Client: My target is the small ribosomal subunit protein bS6 from Marispirochaeta, or possibly one domain of it.

The target sequence is MRRDNLREYEFTVIFRPEDDAYKNGYENLKKLMEKYGFTSSRDEDMGVRDLAYPIKKTERGHYRYMEISASPEKVADIDKELKLVQDVLKFLFVRKES

My starting minibinder, 88 residues long, is MKVLLKLFDKNGKLKKKVIIEVEKEEFRNAFFLVLLALPKEIVELEKKEDIEGYSRKIKREDGSEAFLLRFLNKKGELKFSIIIEPAN

Predicted starting complex, target first:
């Protein structure tokens, strides 16, 4: 019997702010989430914001926030792939400790 | 609302305080608040090593809620922590 090792995560991602780049980045993120079977309970578009510290020479970013359920192994896998998505400026999965 | 973020080093020493203003509904998004207020600290830590983040709700003595975030390396060693709480 296989036992799922699911944990709850906060996930914040900052995309490039240009409309086409944001849409491409978010579409790539959605494809990766589907590939690894991530389930989200919340997915909020937090909008374009000024960055208090430039990231990849970009001074604004399009923020998106999610609450997700996933195994730590699959989070590690998608983390590696997300680092290759050009239109993603910064992200981190933060594990919720009840 | 105003939110206070306090950054502590691995030894529990207070290193930095930042106050930001956000919508009340945004307070429940702990790491989002960190990226708004303290992005340099996150970016610079990730340049040095892979980190893992953990968040927990804590209850203050007055009954209000706050967040504790801990950032560890892959060996499980604490690099820094952040307390996020409402400010007046």
């Amino acid at each position: 019997m296989r036992r799922d090792n699911l944990r709850e995560y906060e996930f914040t991602v900052i995309f490039r702010p240009e409309d086409d780049a944001y849409k491409n980045g978010y579409e790539n993120l959605k494809k990766l989430m589907e590939k690894y079977g991530f389930t989200s309970s919340r997915d909020e578009d937090m909008g374009v914001r000024d960055l208090a510290y430039p990231i990849k020479k970009t001074e604004r970013g399009h923020y998106r926030y999610m609450e997700i359920s996933a195994s730590p192994e699959k989070v590690a896998d998608i983390d590696k792939e997300l680092k290759l998505v050009q239109d993603v400026l910064k992200f981190l999965f933060v594990r919720k400790e009840s | 609302m105003k939110v206070l973020l306090k950054l502590f080093d691995k030894n529990g020493k207070l290193k930095k305080k930042v106050i930001i203003e956000v919508e009340k509904e945004e307070f429940r998004n702990a790491f989002f608040l960190v990226l708004l207020a303290l992005p340099k600290e996150i970016v610079e830590l990730e340049k040095k090593e892979d980190i893992e983040g953990y968040s927990r709700k804590i209850k203050r003595e007055d009954g209000s809620e706050a967040f504790l975030l801990r950032f560890l390396n892959k060996k499980g060693e604490l690099k820094f922590s952040i307390i996020i709480e409402p400010a007046n």

Where does it sit?

Consultant: On the target's beta sheet and adjoining loops, which it meets mainly with its first helix, the preceding loop and its third strand. All structures and binding effects here are computed predictions, not measurements.

Client: Call the best design so far the parent. Would R28->Y/S55->N make it worse or better at binding?

Consultant: Worse, as predicted. Binder R28 forms a salt bridge with target E44, which tyrosine cannot replace. Binder N55 keeps serine's hydrogen bonds, so the lost charge pair is the likelier cause.

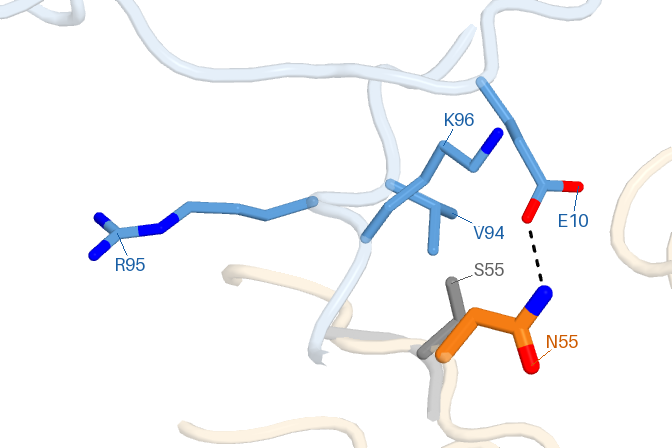
S55->N near target E10, V94, R95 and K96, with the old side chain gray, the new one orange and target residues blue. Here and below, any dashes link polar atoms that lie close in one sampled model; some don't hold up in repeat predictions, and the text doesn't count them.

Client: Predict the consequence of E44->L/S55->H for engagement.

Consultant: Probably far weaker engagement. In the parent, binder E44 hydrogen-bonds to target Y53, and binder S55 to target E10. This design cannot be placed reliably, so its contacts offer no explanation.

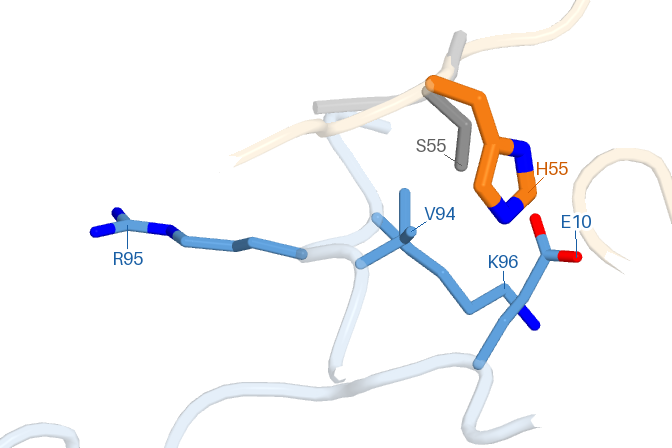
S55->H laid onto the parent's pose, near target E10, V94, R95 and K96.

Client: How does E26->N/A30->F affect the thermodynamic favourability of binding?

Consultant: It is predicted to go down. Binder N26 loses the salt bridge to target R49, while F30 rests against target E10 without alanine's backbone hydrogen bond. Binder R28 also loses its salt bridge, so the loop seems less well anchored.

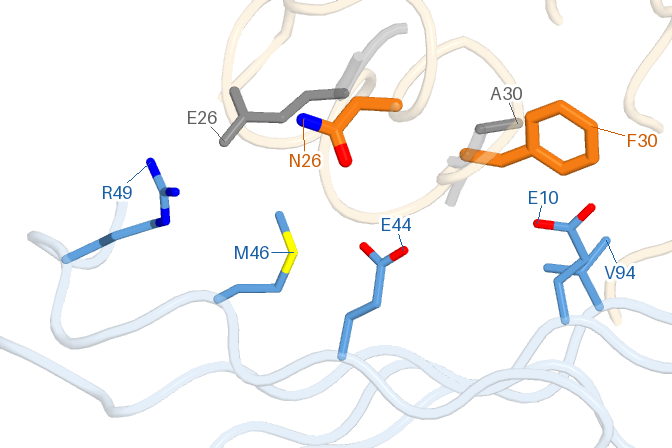
E26->N/A30->F near target E10, E44, M46, R49 and V94.

Client: Does L35->M/R56->H hurt or help?

Consultant: Neither, in the prediction, so the parent stays. Binder M35 covers target T12 and I14 as leucine does and adds a backbone hydrogen bond to target Y63. Binder H56 only brushes target E97, which arginine lies against.

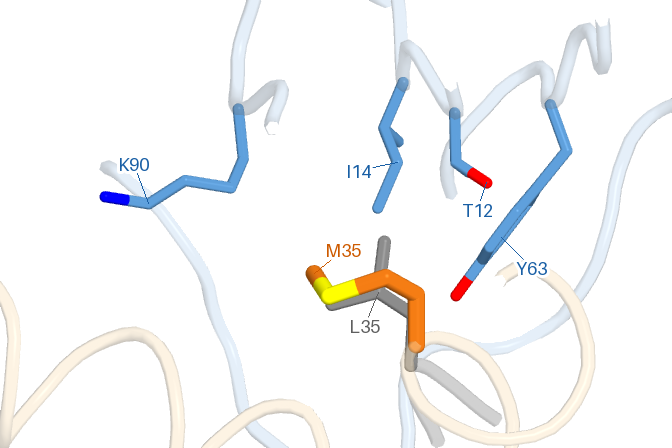
L35->M near target T12, I14, Y63 and K90.

Client: In what direction, if any, would F32->Q/I51->W move binding?

Consultant: Sharply downward, as modelled. Binder F32 lies against target M46 and Y63. Glutamine leaves them to hydrogen-bond with target E10, and the binder settles differently. Binder W51 still meets target L92, so I suspect the lost hydrophobic cover at 32.

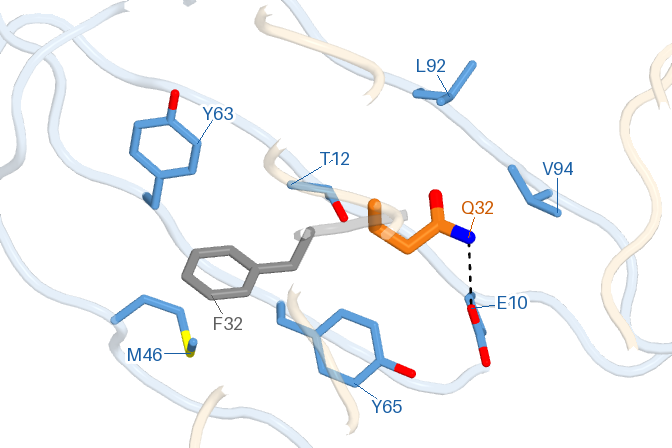
F32->Q among target E10, T12, M46, Y63, Y65, L92 and V94.

Client: Would E26->Q/E44->D make binding worse or better?

Consultant: Worse, by prediction. Binder Q26 still touches target M46 but lacks the charge to pair with target R49. Binder D44, shorter than glutamate, loses the hydrogen bond to target Y53. Either loss could matter.

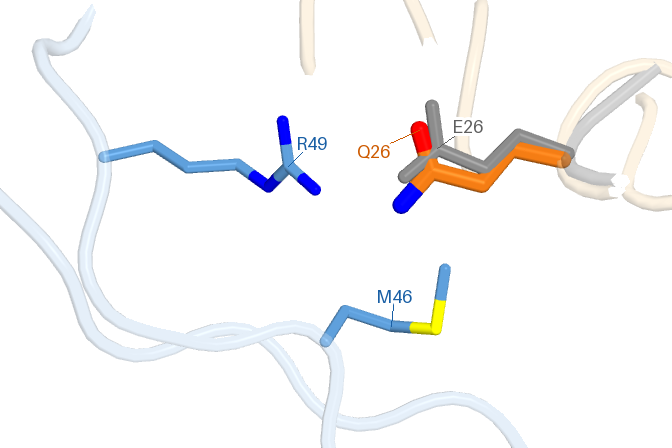
E26->Q near target M46 and R49.

Client: What do you predict for F32->N/R56->Q?

Consultant: Probably much weaker engagement. Binder N32 touches target M46 and Y65 but gives up Y63, and Q56 hardly reaches target E97. A small amide seems a poor match for those methionine and tyrosine side chains.

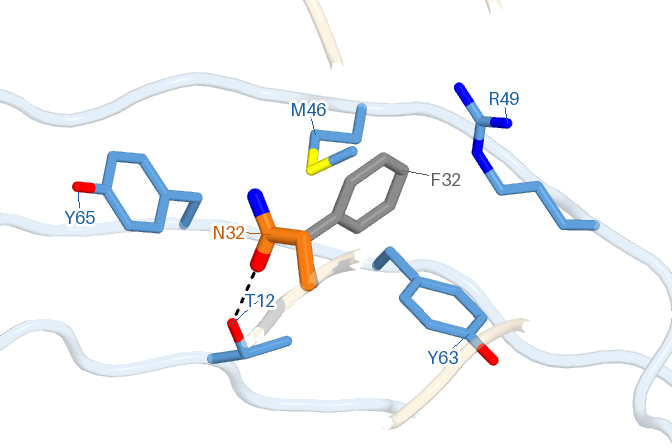
F32->N near target T12, M46, R49, Y63 and Y65.

Client: How does F31->L/L35->M affect the favourability of binding?

Consultant: Predicted favourability goes up greatly, and this becomes the parent. Binder L31 keeps phenylalanine's contacts with target L92 and V94 and adds close contact with E10, F11 and T12. Binder M35 extends to target K90, F91 and L92, and binder F32 gains a backbone hydrogen bond to target T12. Leucine may let the helix seat more snugly on the sheet. Since L35->M with R56->H makes no difference, L31 or the pairing probably matters.

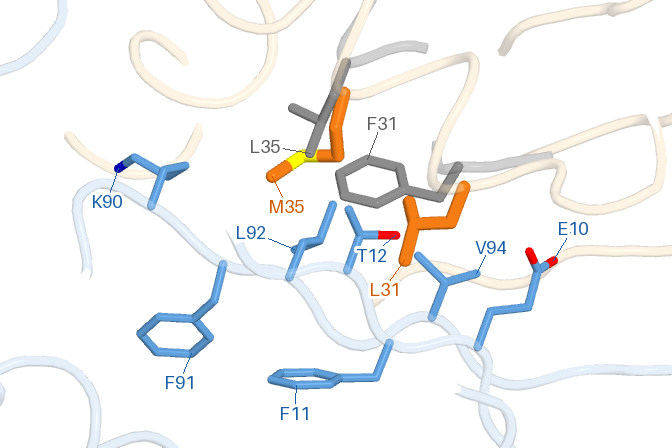
F31->L/L35->M against target E10, F11, T12, K90, F91, L92 and V94.

Client: Say whether E26->H/E46->D hurts or helps.

Consultant: Neither is expected, and the parent stays. Binder H26 loses the salt bridge to target R49, but binder E23 picks it up, perhaps compensating. Binder D46 pairs with target K90 just as glutamate does.

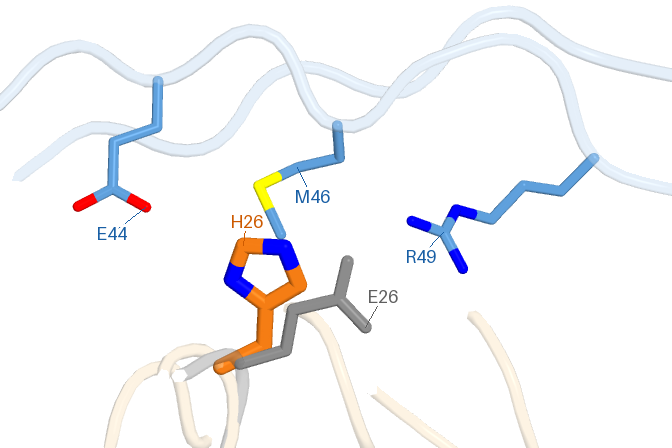
E26->H near target E44, M46 and R49.

Client: Which way, if any, would R28->Q/F32->L move binding?

Consultant: It stays put in the prediction, so neither is kept. Binder L32 preserves phenylalanine's contacts with target T12, M46, Y63 and Y65, suggesting a ring is optional. Binder Q28 gives up the salt bridge to target E44 but also removes a positive charge beside target R42.

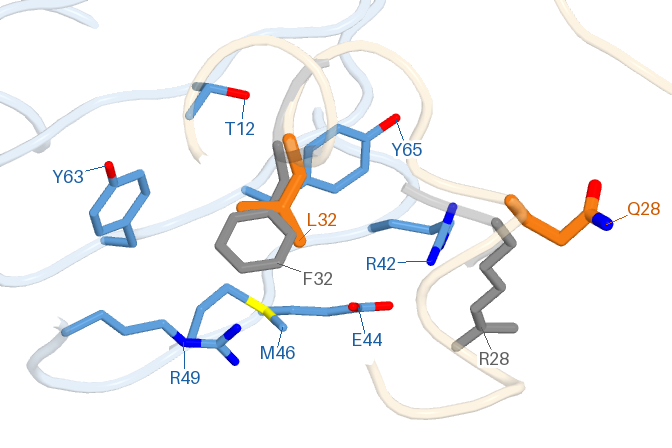
R28->Q/F32->L near target T12, R42, E44, M46, R49, Y63 and Y65.

Client: Would L31->N/F32->S be worse or better?

Consultant: Predicted binding is worse. Binder N31 hydrogen-bonds to the backbone of target E10 and L92 but loses F11 and T12. Binder S32 adds a hydrogen bond to target T12 but leaves Y63 and Y65. The new polar bonds apparently cannot repay the lost packing.

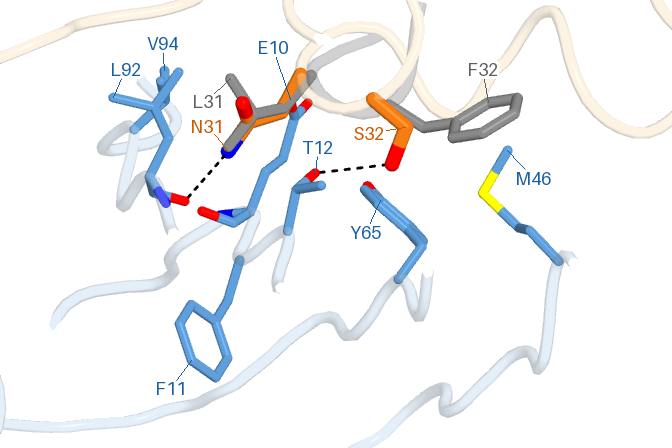
L31->N/F32->S near target E10, F11, T12, M46, Y65, L92 and V94.

Client: Predict engagement with F32->V/K40->Y.

Consultant: Probably far weaker. Binder V32 loses target M46, Y63 and the backbone hydrogen bond to T12, while Y40 only grazes target Y53, where lysine makes firm contact. Valine is hydrophobic but may be too short, and its branching suits helices poorly.

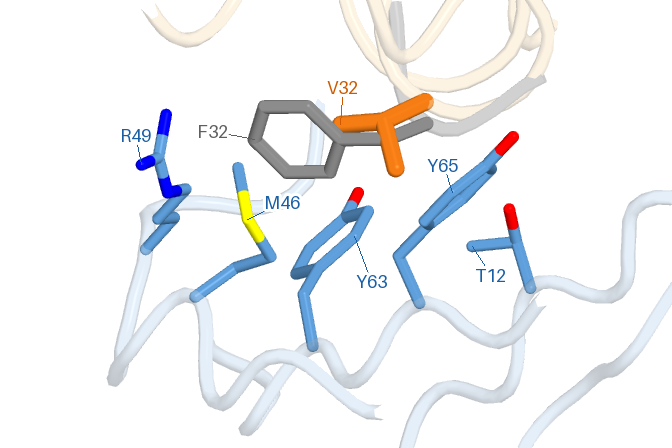
F32->V near target T12, M46, R49, Y63 and Y65.

Client: What happens to the favourability of binding with F32->Y/R56->W?

Consultant: It goes down in the model. Binder Y32 keeps target M46 and Y63 and hydrogen-bonds to R49, but loses T12 and Y65. Binder W56 leans on target R95, and the whole binder repositions. Either the hydroxyl or the bulky tryptophan could be responsible.

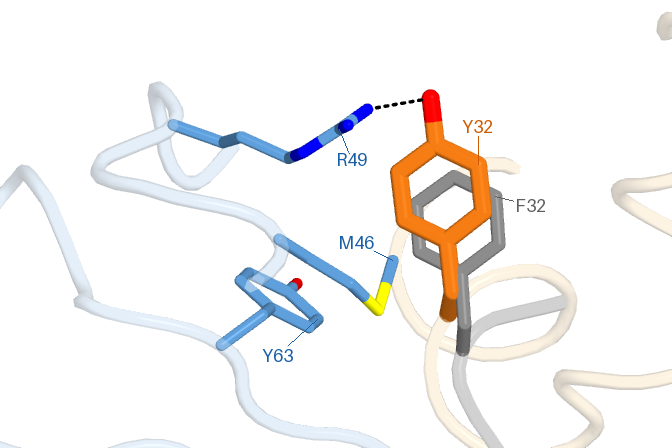
F32->Y near target M46, R49 and Y63, with the old binder laid onto the new pose.

Client: Does N29->D/S55->W hurt or help?

Consultant: It is predicted to hurt. Binder N29 hydrogen-bonds to target R42 and E44. Aspartate pairs with R42 but brings negative charge close to target E10, E44 and E67, which likely repel it. Binder W55 keeps its backbone pairing but trades the hydrogen bond to target E10 for contact with E10, V94 and K96.

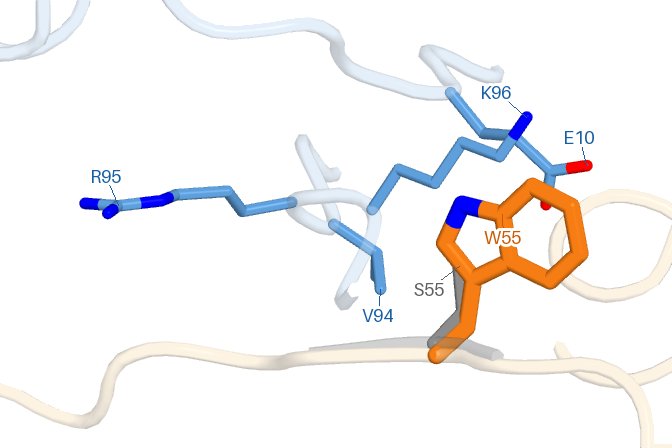
S55->W near target E10, V94, R95 and K96.

Client: In what direction would F32->M/Y54->Q move binding, if at all?

Consultant: Downward, by prediction. Binder M32 retains target T12, M46 and Y65 but misses Y63. Binder Q54 loses tyrosine's contact with target R95, and binder R70 loses its salt bridge to target E97. Both regions may contribute.

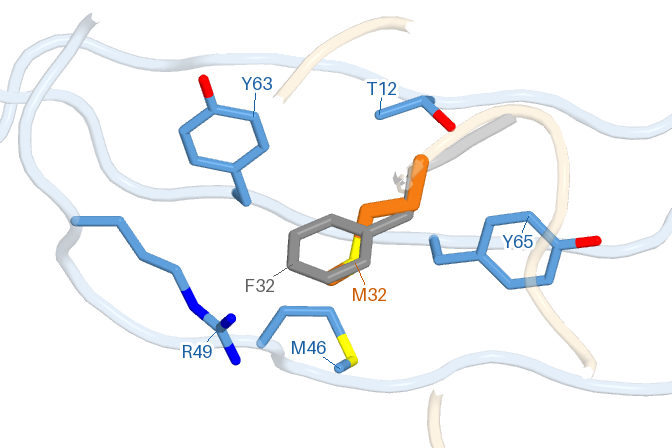
F32->M near target T12, M46, R49, Y63 and Y65.

Client: Would P39->G/V43->A make the binder worse or better?

Consultant: Better, as predicted, and it becomes the parent. Binder G39 largely gives up proline's contact with target A52 and Y53, while A43 keeps target Y53 but loses K90. Binder M35 and L36 shed contacts too, so the contacts do not explain the gain. Removing a proline from the helix might relieve strain.

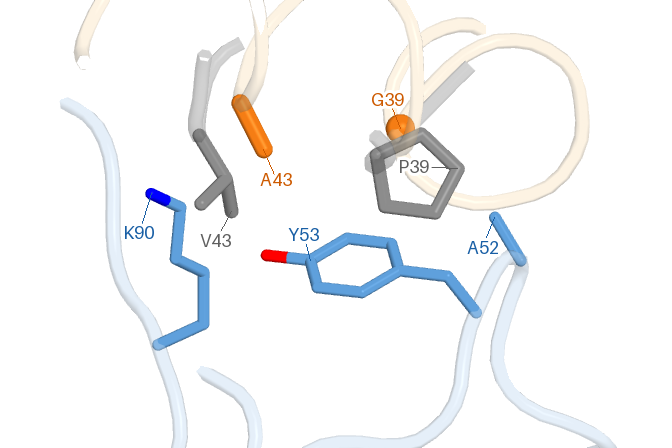
P39->G/V43->A near target A52, Y53 and K90.

Client: What would E26->D/R28->D do to engagement?

Consultant: Probably nothing, so the parent stays. Binder D26 loses the salt bridge to target R49 and sits near the like-charged target E44. Binder D28 drops arginine's pairing with that E44, and its repulsion with target R42. These loop salt bridges appear dispensable here.

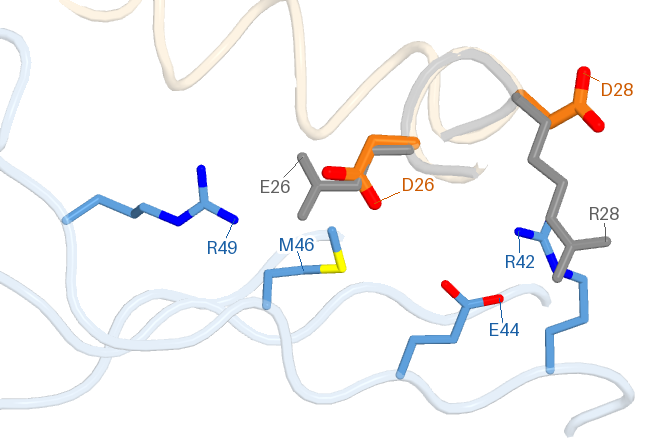
E26->D/R28->D near target R42, E44, M46 and R49.

Client: Which design is best overall?

Consultant: The one carrying F31->L/L35->M/P39->G/V43->A, with a confidently modelled interface and far better predicted binding than the start.

Its sequence is MKVLLKLFDKNGKLKKKVIIEVEKEEFRNALFLVMLALGKEIAELEKKEDIEGYSRKIKREDGSEAFLLRFLNKKGELKFSIIIEPAN

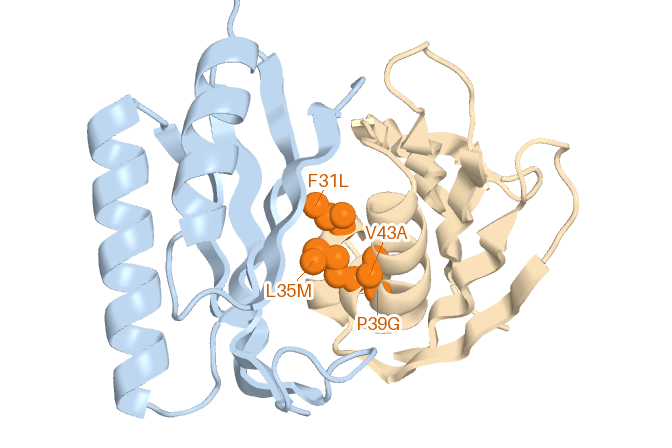
The whole final complex, target pale blue and binder pale orange, with side chains that differ from the start as orange spheres.

Client: What does this target want from a binder?

Consultant: The predictions favor a helix with a hydrophobic face against the sheet, though paired replacements leave individual credit uncertain. They favor binder L31 over target F11, T12, L92 and V94, together with M35 reaching target I14 and F91. Binder position 32 suits phenylalanine or leucine, spanning target M46, Y63 and Y65. Small residues at binder 39 and 43, near target Y53, are favored as a pair.

Around that core, they favor keeping neutral binder N29 between target R42 and E44, Y54 against target R95, and S55, which hydrogen-bonds to target E10 while its backbone pairs with R95 and E97. An acid at binder 46 complements target K90, whereas the charges at binder 26 and 28 are more negotiable. The choices to avoid, as predicted, are polar residues at binder 31 or 32, valine or methionine at 32, bulk at 30 or 55, and an acid at 29 beside the target's glutamates.